Researcher: The target is an AlpA family transcriptional regulator from Pseudomonas, possibly just one domain of it, and the binder is a nanobody, numbered sequentially along its chain.

Target: MDFIHTDSPPIFLLRLRDVMDRVGLRSSAIYQSVQRGTFPKPIRLGDSASVAWLDQEVDAWLRTRLMSRPPNPPPRKRRLKGGHEGGQIND

Starting nanobody: QVQLQESGGGLVQPGGSLRLSCAASGSGIRIYRMGWYRQPPGKQREWVATINDLGNAKYADSVKGRFAISRDNAKNTVYLQMNDLKPEDTAVYYCNAYGLLLDSWGQGTQVTVSS

Modelled complex:
Amino acid sequence: MDFIHTDSPPIFLLRLRDVMDRVGLRSSAIYQSVQRGTFPKPIRLGDSASVAWLDQEVDAWLRTRLMSRPPNPPPRKRRLKGGHEGGQIND
Amino acid sequence: QVQLQESGGGLVQPGGSLRLSCAASGSGIRIYRMGWYRQPPGKQREWVATINDLGNAKYADSVKGRFAISRDNAKNTVYLQMNDLKPEDTAVYYCNAYGLLLDSWGQGTQVTVSS
Repeated sequence: MDFIHTDSPPIFLLRLRDVMDRVGLRSSAIYQSVQRGTFPKPIRLGDSASVAWLDQEVDAWLRTRLMSRPPNPPPRKRRLKGGHEGGQIND
Repeated sequence: QVQLQESGGGLVQPGGSLRLSCAASGSGIRIYRMGWYRQPPGKQREWVATINDLGNAKYADSVKGRFAISRDNAKNTVYLQMNDLKPEDTAVYYCNAYGLLLDSWGQGTQVTVSS
């Protein structure tokens, strides 16, 4: 179907440059995050090596980061270990 | 923080044309896309056309080839050129601006296609 029912916005595709501009990351960071499963996977465009991202998925990723709490003070070692490899908003 | 003002609706005969405008005012929030939806009498609101911040446009099948969406970045305004209007195009047309923390709607403008 070519249309989106009711209030759903249509789906647009973003190329790497558009993704970089929207999320503020360099290409290497985007692809590393794709590989780790923490950024949406792109889709292939036809039978070429070219890829694109669904704008809805990129926007959802951004919303998750915008809903993160402000950074806490650097953690101290009085309660836990493993602080420097936290890949989330803690630490 | 984005306010939308639609204009250009009215009464037109079948086969006629109208041009809708939607001016966005306010700031601070990035608008990823703007578009038009319509609600025919007694029916659910349906998508008509959208243009994103890169200038790419998409259309519902029912309006392809007859309607054209465009934008004027200097005026922060989106337009819907509606040609070859048919009675089934009769609806209240709503402008929408969509972004990361933005989902604003206009109040709607009536388009009536009738002899």

What is the site like?

Modeller: It combines a target loop, including D7, P9, P10, I11 and F12, with helical residues: charged D18, R22, D55, D59 and R63, and hydrophobic L62, L66 and M67. All structures and outcomes here are computed, with nothing measured in a lab. Each step mutates the incumbent, the best nanobody so far, and is compared with it.

Researcher: What do Y32->R in CDR1 and A57->I in CDR2 do?

Modeller: Together they are predicted to strengthen binding, and both are kept. Y32 lies against the target's R22 and D59; arginine adds a salt bridge to D59, though it sits beside the like-charged R22. I57 grazes target F12, where alanine had no steady contact, and the binder's R45 loses its bridge to target D7. The new charge pair plausibly helps, but neither mutation is isolated.

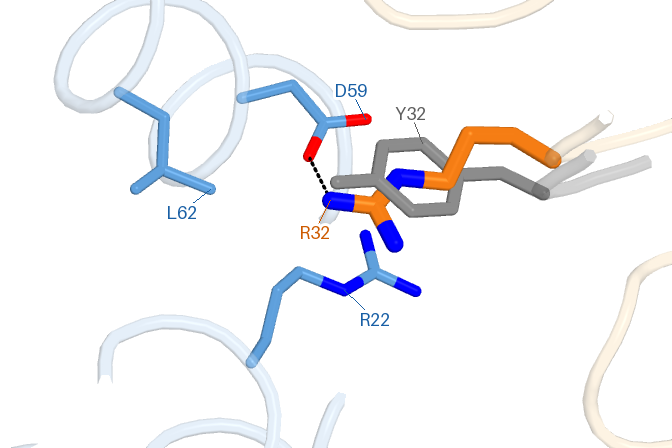
Y32->R near R22, D59 and L62, with the old side chain gray, the new one orange and target residues blue. In every panel, a dashed line is a polar contact in that particular model; the discussion ignores those that don't recur across predictions.

Researcher: What about L54->I in CDR2 with Y98->F in CDR3?

Modeller: The calculation disfavors the pair, so it is dropped. Either residue at 54 rests against target D18. Phenylalanine lacks the hydroxyl of Y98, and a hydrogen bond to target R63 becomes a faint touch, which may account for the decline.

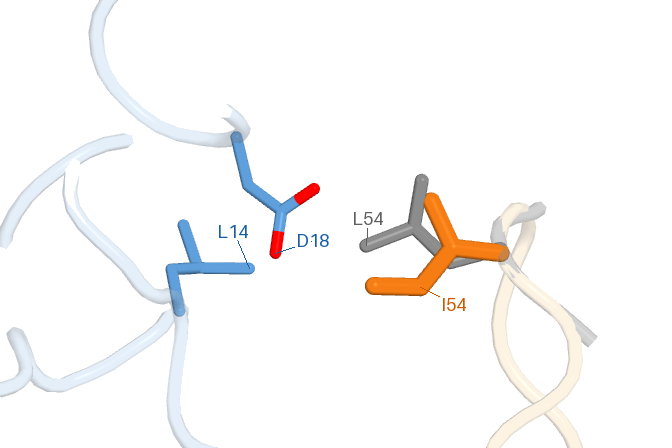
L54->I beside target L14 and D18.

Researcher: And L102->F in CDR3?

Modeller: Predicted binding is about the same, and leucine stays. Neither side chain makes steady contact with the target. Elsewhere, the binder's W47 gains contact with target D7, while its L100 loses packing against target R63.

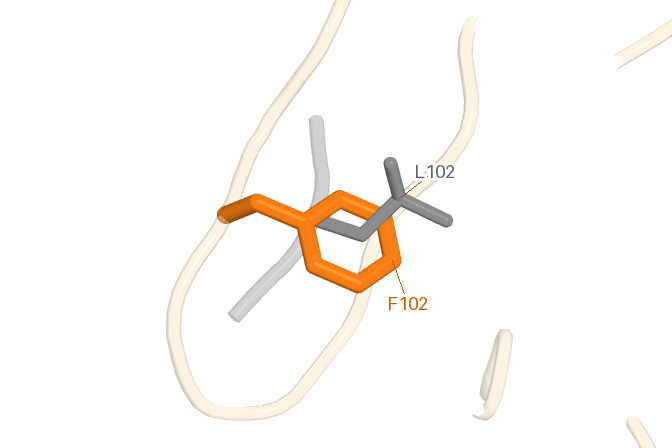
L102->F, with no target residue close enough to draw.

Researcher: How does L100->M in CDR3 fare?

Modeller: It is predicted to weaken binding and is discarded. Leucine nestles against the target's D59, L62 and R63, and its backbone hydrogen-bonds to R63. Methionine touches L62 and L66, without that bond. Branched leucine may seat the loop better than a flexible chain does.

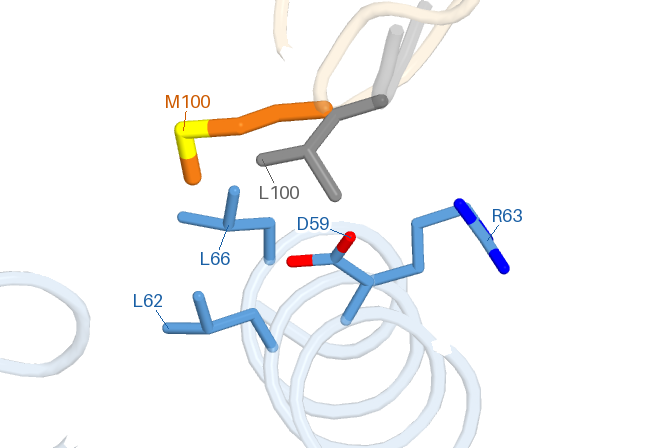
L100->M among target D59, L62, R63 and L66.

Researcher: Take R33->K in CDR1 with T50->I in CDR2.

Modeller: The calculation favors this design, which becomes the incumbent. Lysine keeps arginine's salt bridge to target D55 and contact with F12, adding packing against P9 and a hydrogen bond to the P10 backbone. Isoleucine covers target P10 and F12 as threonine did, and its fully nonpolar side chain may suit those rings better. The binder's K58 loses contact with target I11. Either mutation could supply the gain.

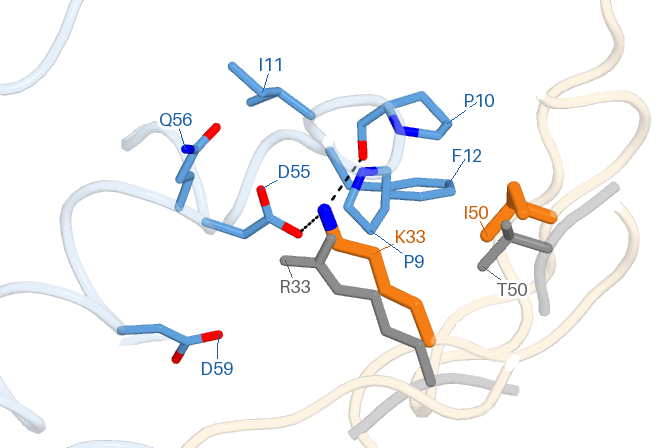
R33->K and T50->I near target P9, P10, F12 and D55.

Researcher: What happens with N56->W in CDR2?

Modeller: Predicted binding hardly changes, so asparagine remains. Both residues lean on target F12, and the large ring finds no new partner.

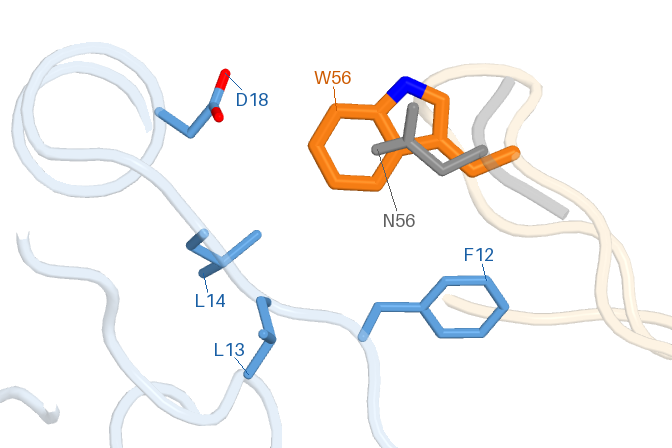
N56->W near target F12, L13, L14 and D18.

Researcher: And N52->R with K58->F, both in CDR2?

Modeller: That design is much less likely to bind, by the model, and is set aside. In the incumbent, N52 meets target F12, and K58 meets P10 and F12. The variant cannot be placed reliably on the target, so its contacts offer no explanation.

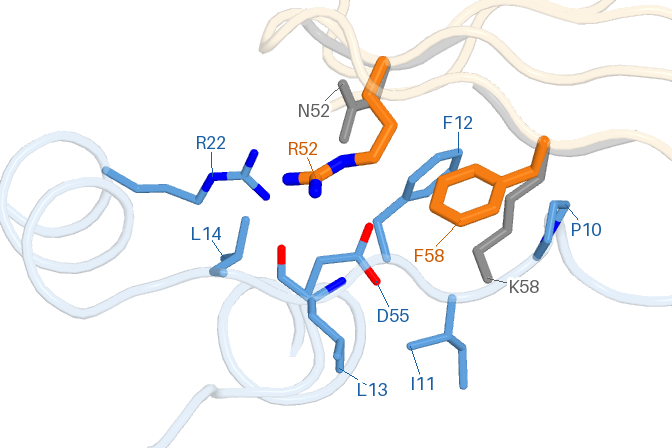
N52->R and K58->F laid onto the earlier design's pose, near target P10, F12, R22 and D55.

Researcher: What does D103->N in CDR3 do?

Modeller: It is predicted to boost binding and joins the incumbent. It removes a negative charge, but neither residue steadily touches the target, so the contacts don't explain the gain.

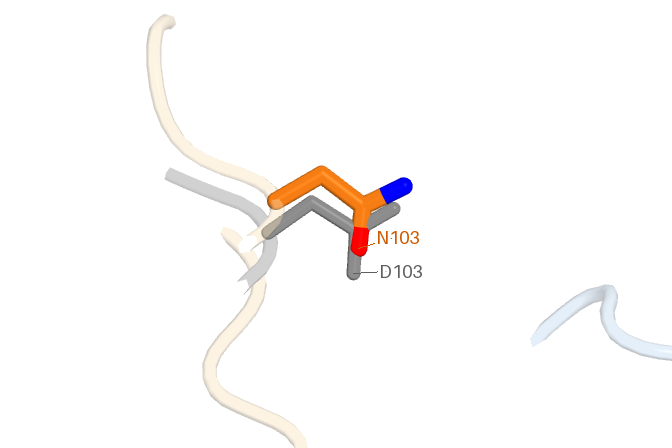
D103->N, with no target residue near enough to show.

Researcher: How about N52->L?

Modeller: Predicted binding is far weaker, and N52 stays. Leucine still touches target F12, but the pose shifts, and the binder's K33 loses its packing with target P9 and F12 and its bond to the P10 backbone. A small polar residue at 52 may help keep that lysine in place.

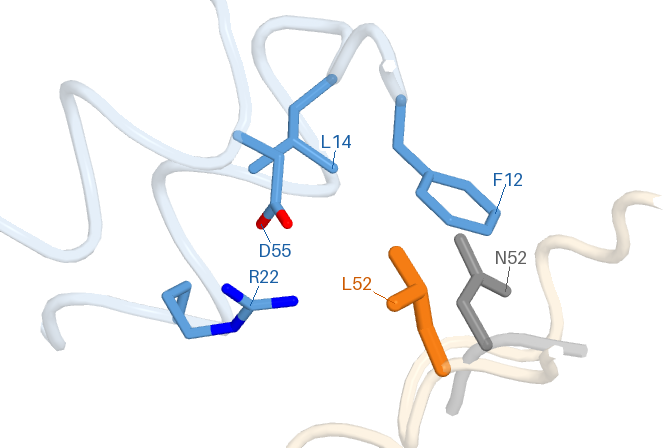
N52->L near target F12, L14, R22 and D55.

Researcher: What of N52->Q with L101->I in CDR3?

Modeller: They are predicted to diminish binding, and neither is kept. Glutamine retains target F12 and adds a hydrogen bond to D55, while residue 101 brushes target L66 instead of M67. However, the binder's K33 again loses P9 and the P10 backbone, and its R45 loses the bridge to target D7, which the incumbent had regained. The longer amide may disturb K33, though I101 could contribute.

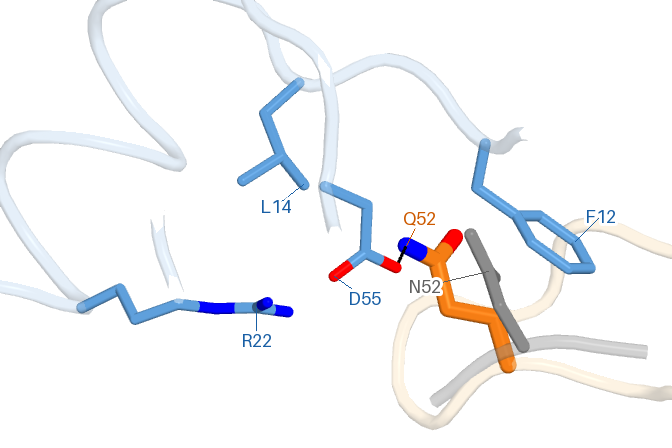
N52->Q near target F12, L14, R22 and D55.

Researcher: Consider R32->Y with K33->Y.

Modeller: The calculation strongly disfavors them, and the incumbent stands. R32 and K33 form salt bridges with target D59 and D55, respectively. Neutral tyrosines cannot do that, a plausible cause, but no dependable pose emerges to confirm it.

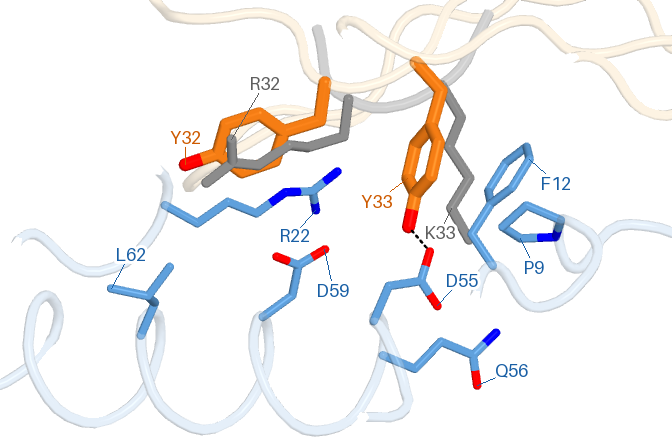
R32->Y and K33->Y near target F12, R22, D55 and D59.

Researcher: And I57->V with G99->A in CDR3?

Modeller: Predicted binding is much weaker, so both are dropped. Valine skims target F12 just as isoleucine does. The G99 backbone hydrogen-bonds to target R63, whereas alanine makes no steady contact, and the binder's R32 loses its bridge to target D59. Glycine may allow a backbone shape that alanine resists, although the pair leaves that uncertain.

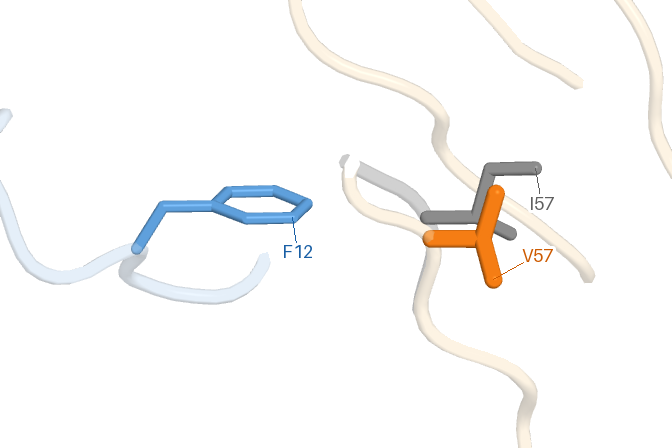
I57->V beside target F12.

Researcher: What do R32->W and Y98->H give?

Modeller: A design less likely to bind, by the model, and it is not retained. Tryptophan lies against target R22, D59 and L62 but forms no salt bridge. Histidine keeps the hydrogen bond to target R63 but lacks tyrosine's contact with P9. The binder's R30 gains a bridge to target D21, while its K33 loses target P9 and P10, and its Y37 loses D7. The added bulk apparently cannot offset those losses.

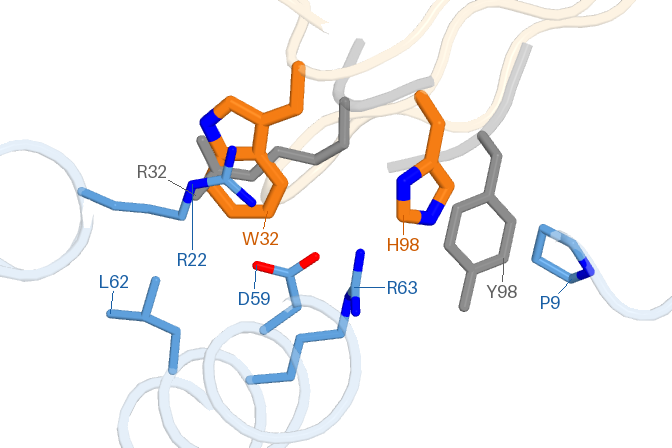
R32->W and Y98->H near target P9, R22, D59, L62 and R63.

Researcher: How does G28->S in CDR1 do?

Modeller: The calculation is essentially indifferent, and glycine stays. Neither residue has a steady partner on the target.

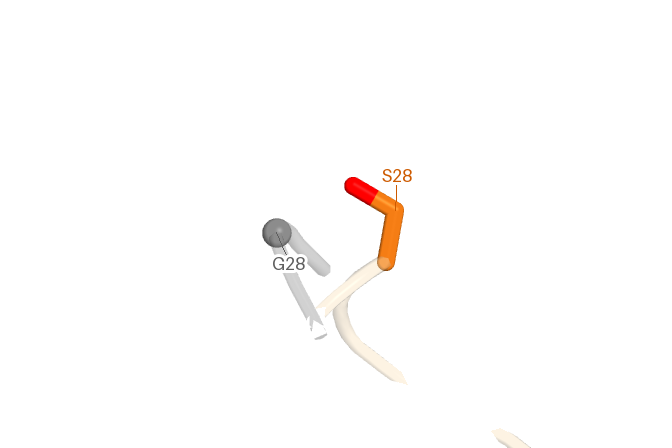
G28->S, with no target residue within drawing range.

Researcher: And K58->R with G99->E?

Modeller: The pair is predicted to weaken binding and is left behind. Arginine reproduces lysine's packing on target P10 and F12 and its hydrogen bond to the I11 backbone. Glutamate, like alanine, loses the G99 backbone bond to target R63, and forms no steady salt bridge in its place. That points to position 99 without proving it.

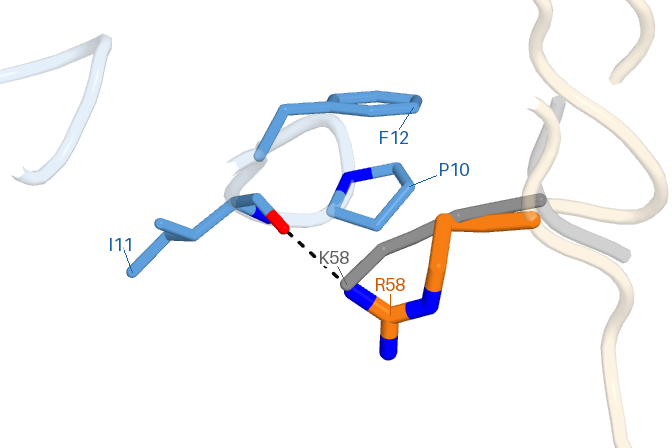
K58->R beside target P10, I11 and F12.

Researcher: What about K58->F alone?

Modeller: It is predicted to diminish binding sharply, so lysine remains. The ring still meets target P10 and F12 but cannot donate a hydrogen bond to the I11 backbone. The binder's K33 and Y98 also lose target P9, and K33 loses its bond to P10. A long side chain with a polar tip seems to suit this loop, and this mutation may have contributed to the poor result with N52->R.

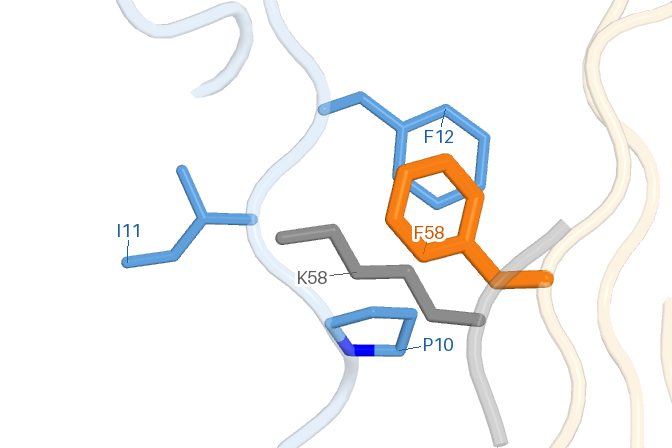
K58->F beside target P10, I11 and F12.

Researcher: And R32->N?

Modeller: Predicted binding is weaker, and arginine stays. Asparagine hydrogen-bonds to target D59 but gives up the salt bridge and the packing against R22. Arginine's charge and reach seem to outweigh any repulsion from R22.

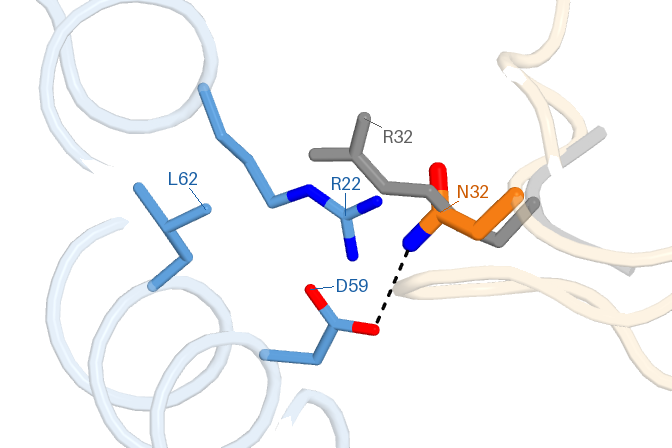
R32->N near target R22, D59 and L62.

Researcher: Which design is best overall?

Modeller: The one carrying Y32->R, R33->K, T50->I, A57->I and D103->N. Its predicted binding is far stronger than the starting nanobody's, and the modelled interface is moderately confident.

Final nanobody: QVQLQESGGGLVQPGGSLRLSCAASGSGIRIRKMGWYRQPPGKQREWVAIINDLGNIKYADSVKGRFAISRDNAKNTVYLQMNDLKPEDTAVYYCNAYGLLLNSWGQGTQVTVSS

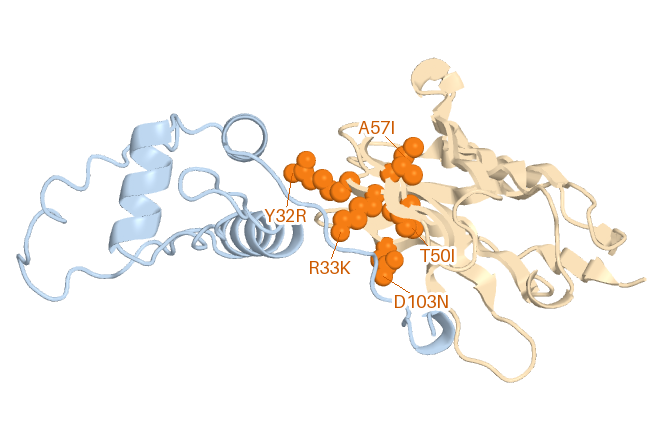
The whole final complex, with the target pale blue, the binder pale orange and side chains that differ from the start as orange spheres.

Researcher: So what does this target want from a binder?

Modeller: The predictions favor positive charges facing its acidic helix: binder R32 for target D59, and K33 for D55. Around the target loop from P9 to F12, they favor nonpolar packing plus hydrogen bonds to the backbone, supplied by the binder's I50, K33 and K58, with a small polar N52 alongside. In CDR3 they favor Y98, G99 and L100, which hydrogen-bond to target R63 while the leucine covers L62 and L66. N103 is also favored, for no visible reason. Salt bridges from binder R45 to target D7 and binder D53 to target R22 add to the interface, though neither is probed directly.

The calculation argues against neutral residues at binder position 32, leucine at 52, phenylalanine at 58 and methionine at 100. Evidence from paired mutations also cautions against other enlargements at 52, any side chain at 99, and replacing the tyrosine at 98. The changes tried at 28, 56 and 102 make little predicted difference.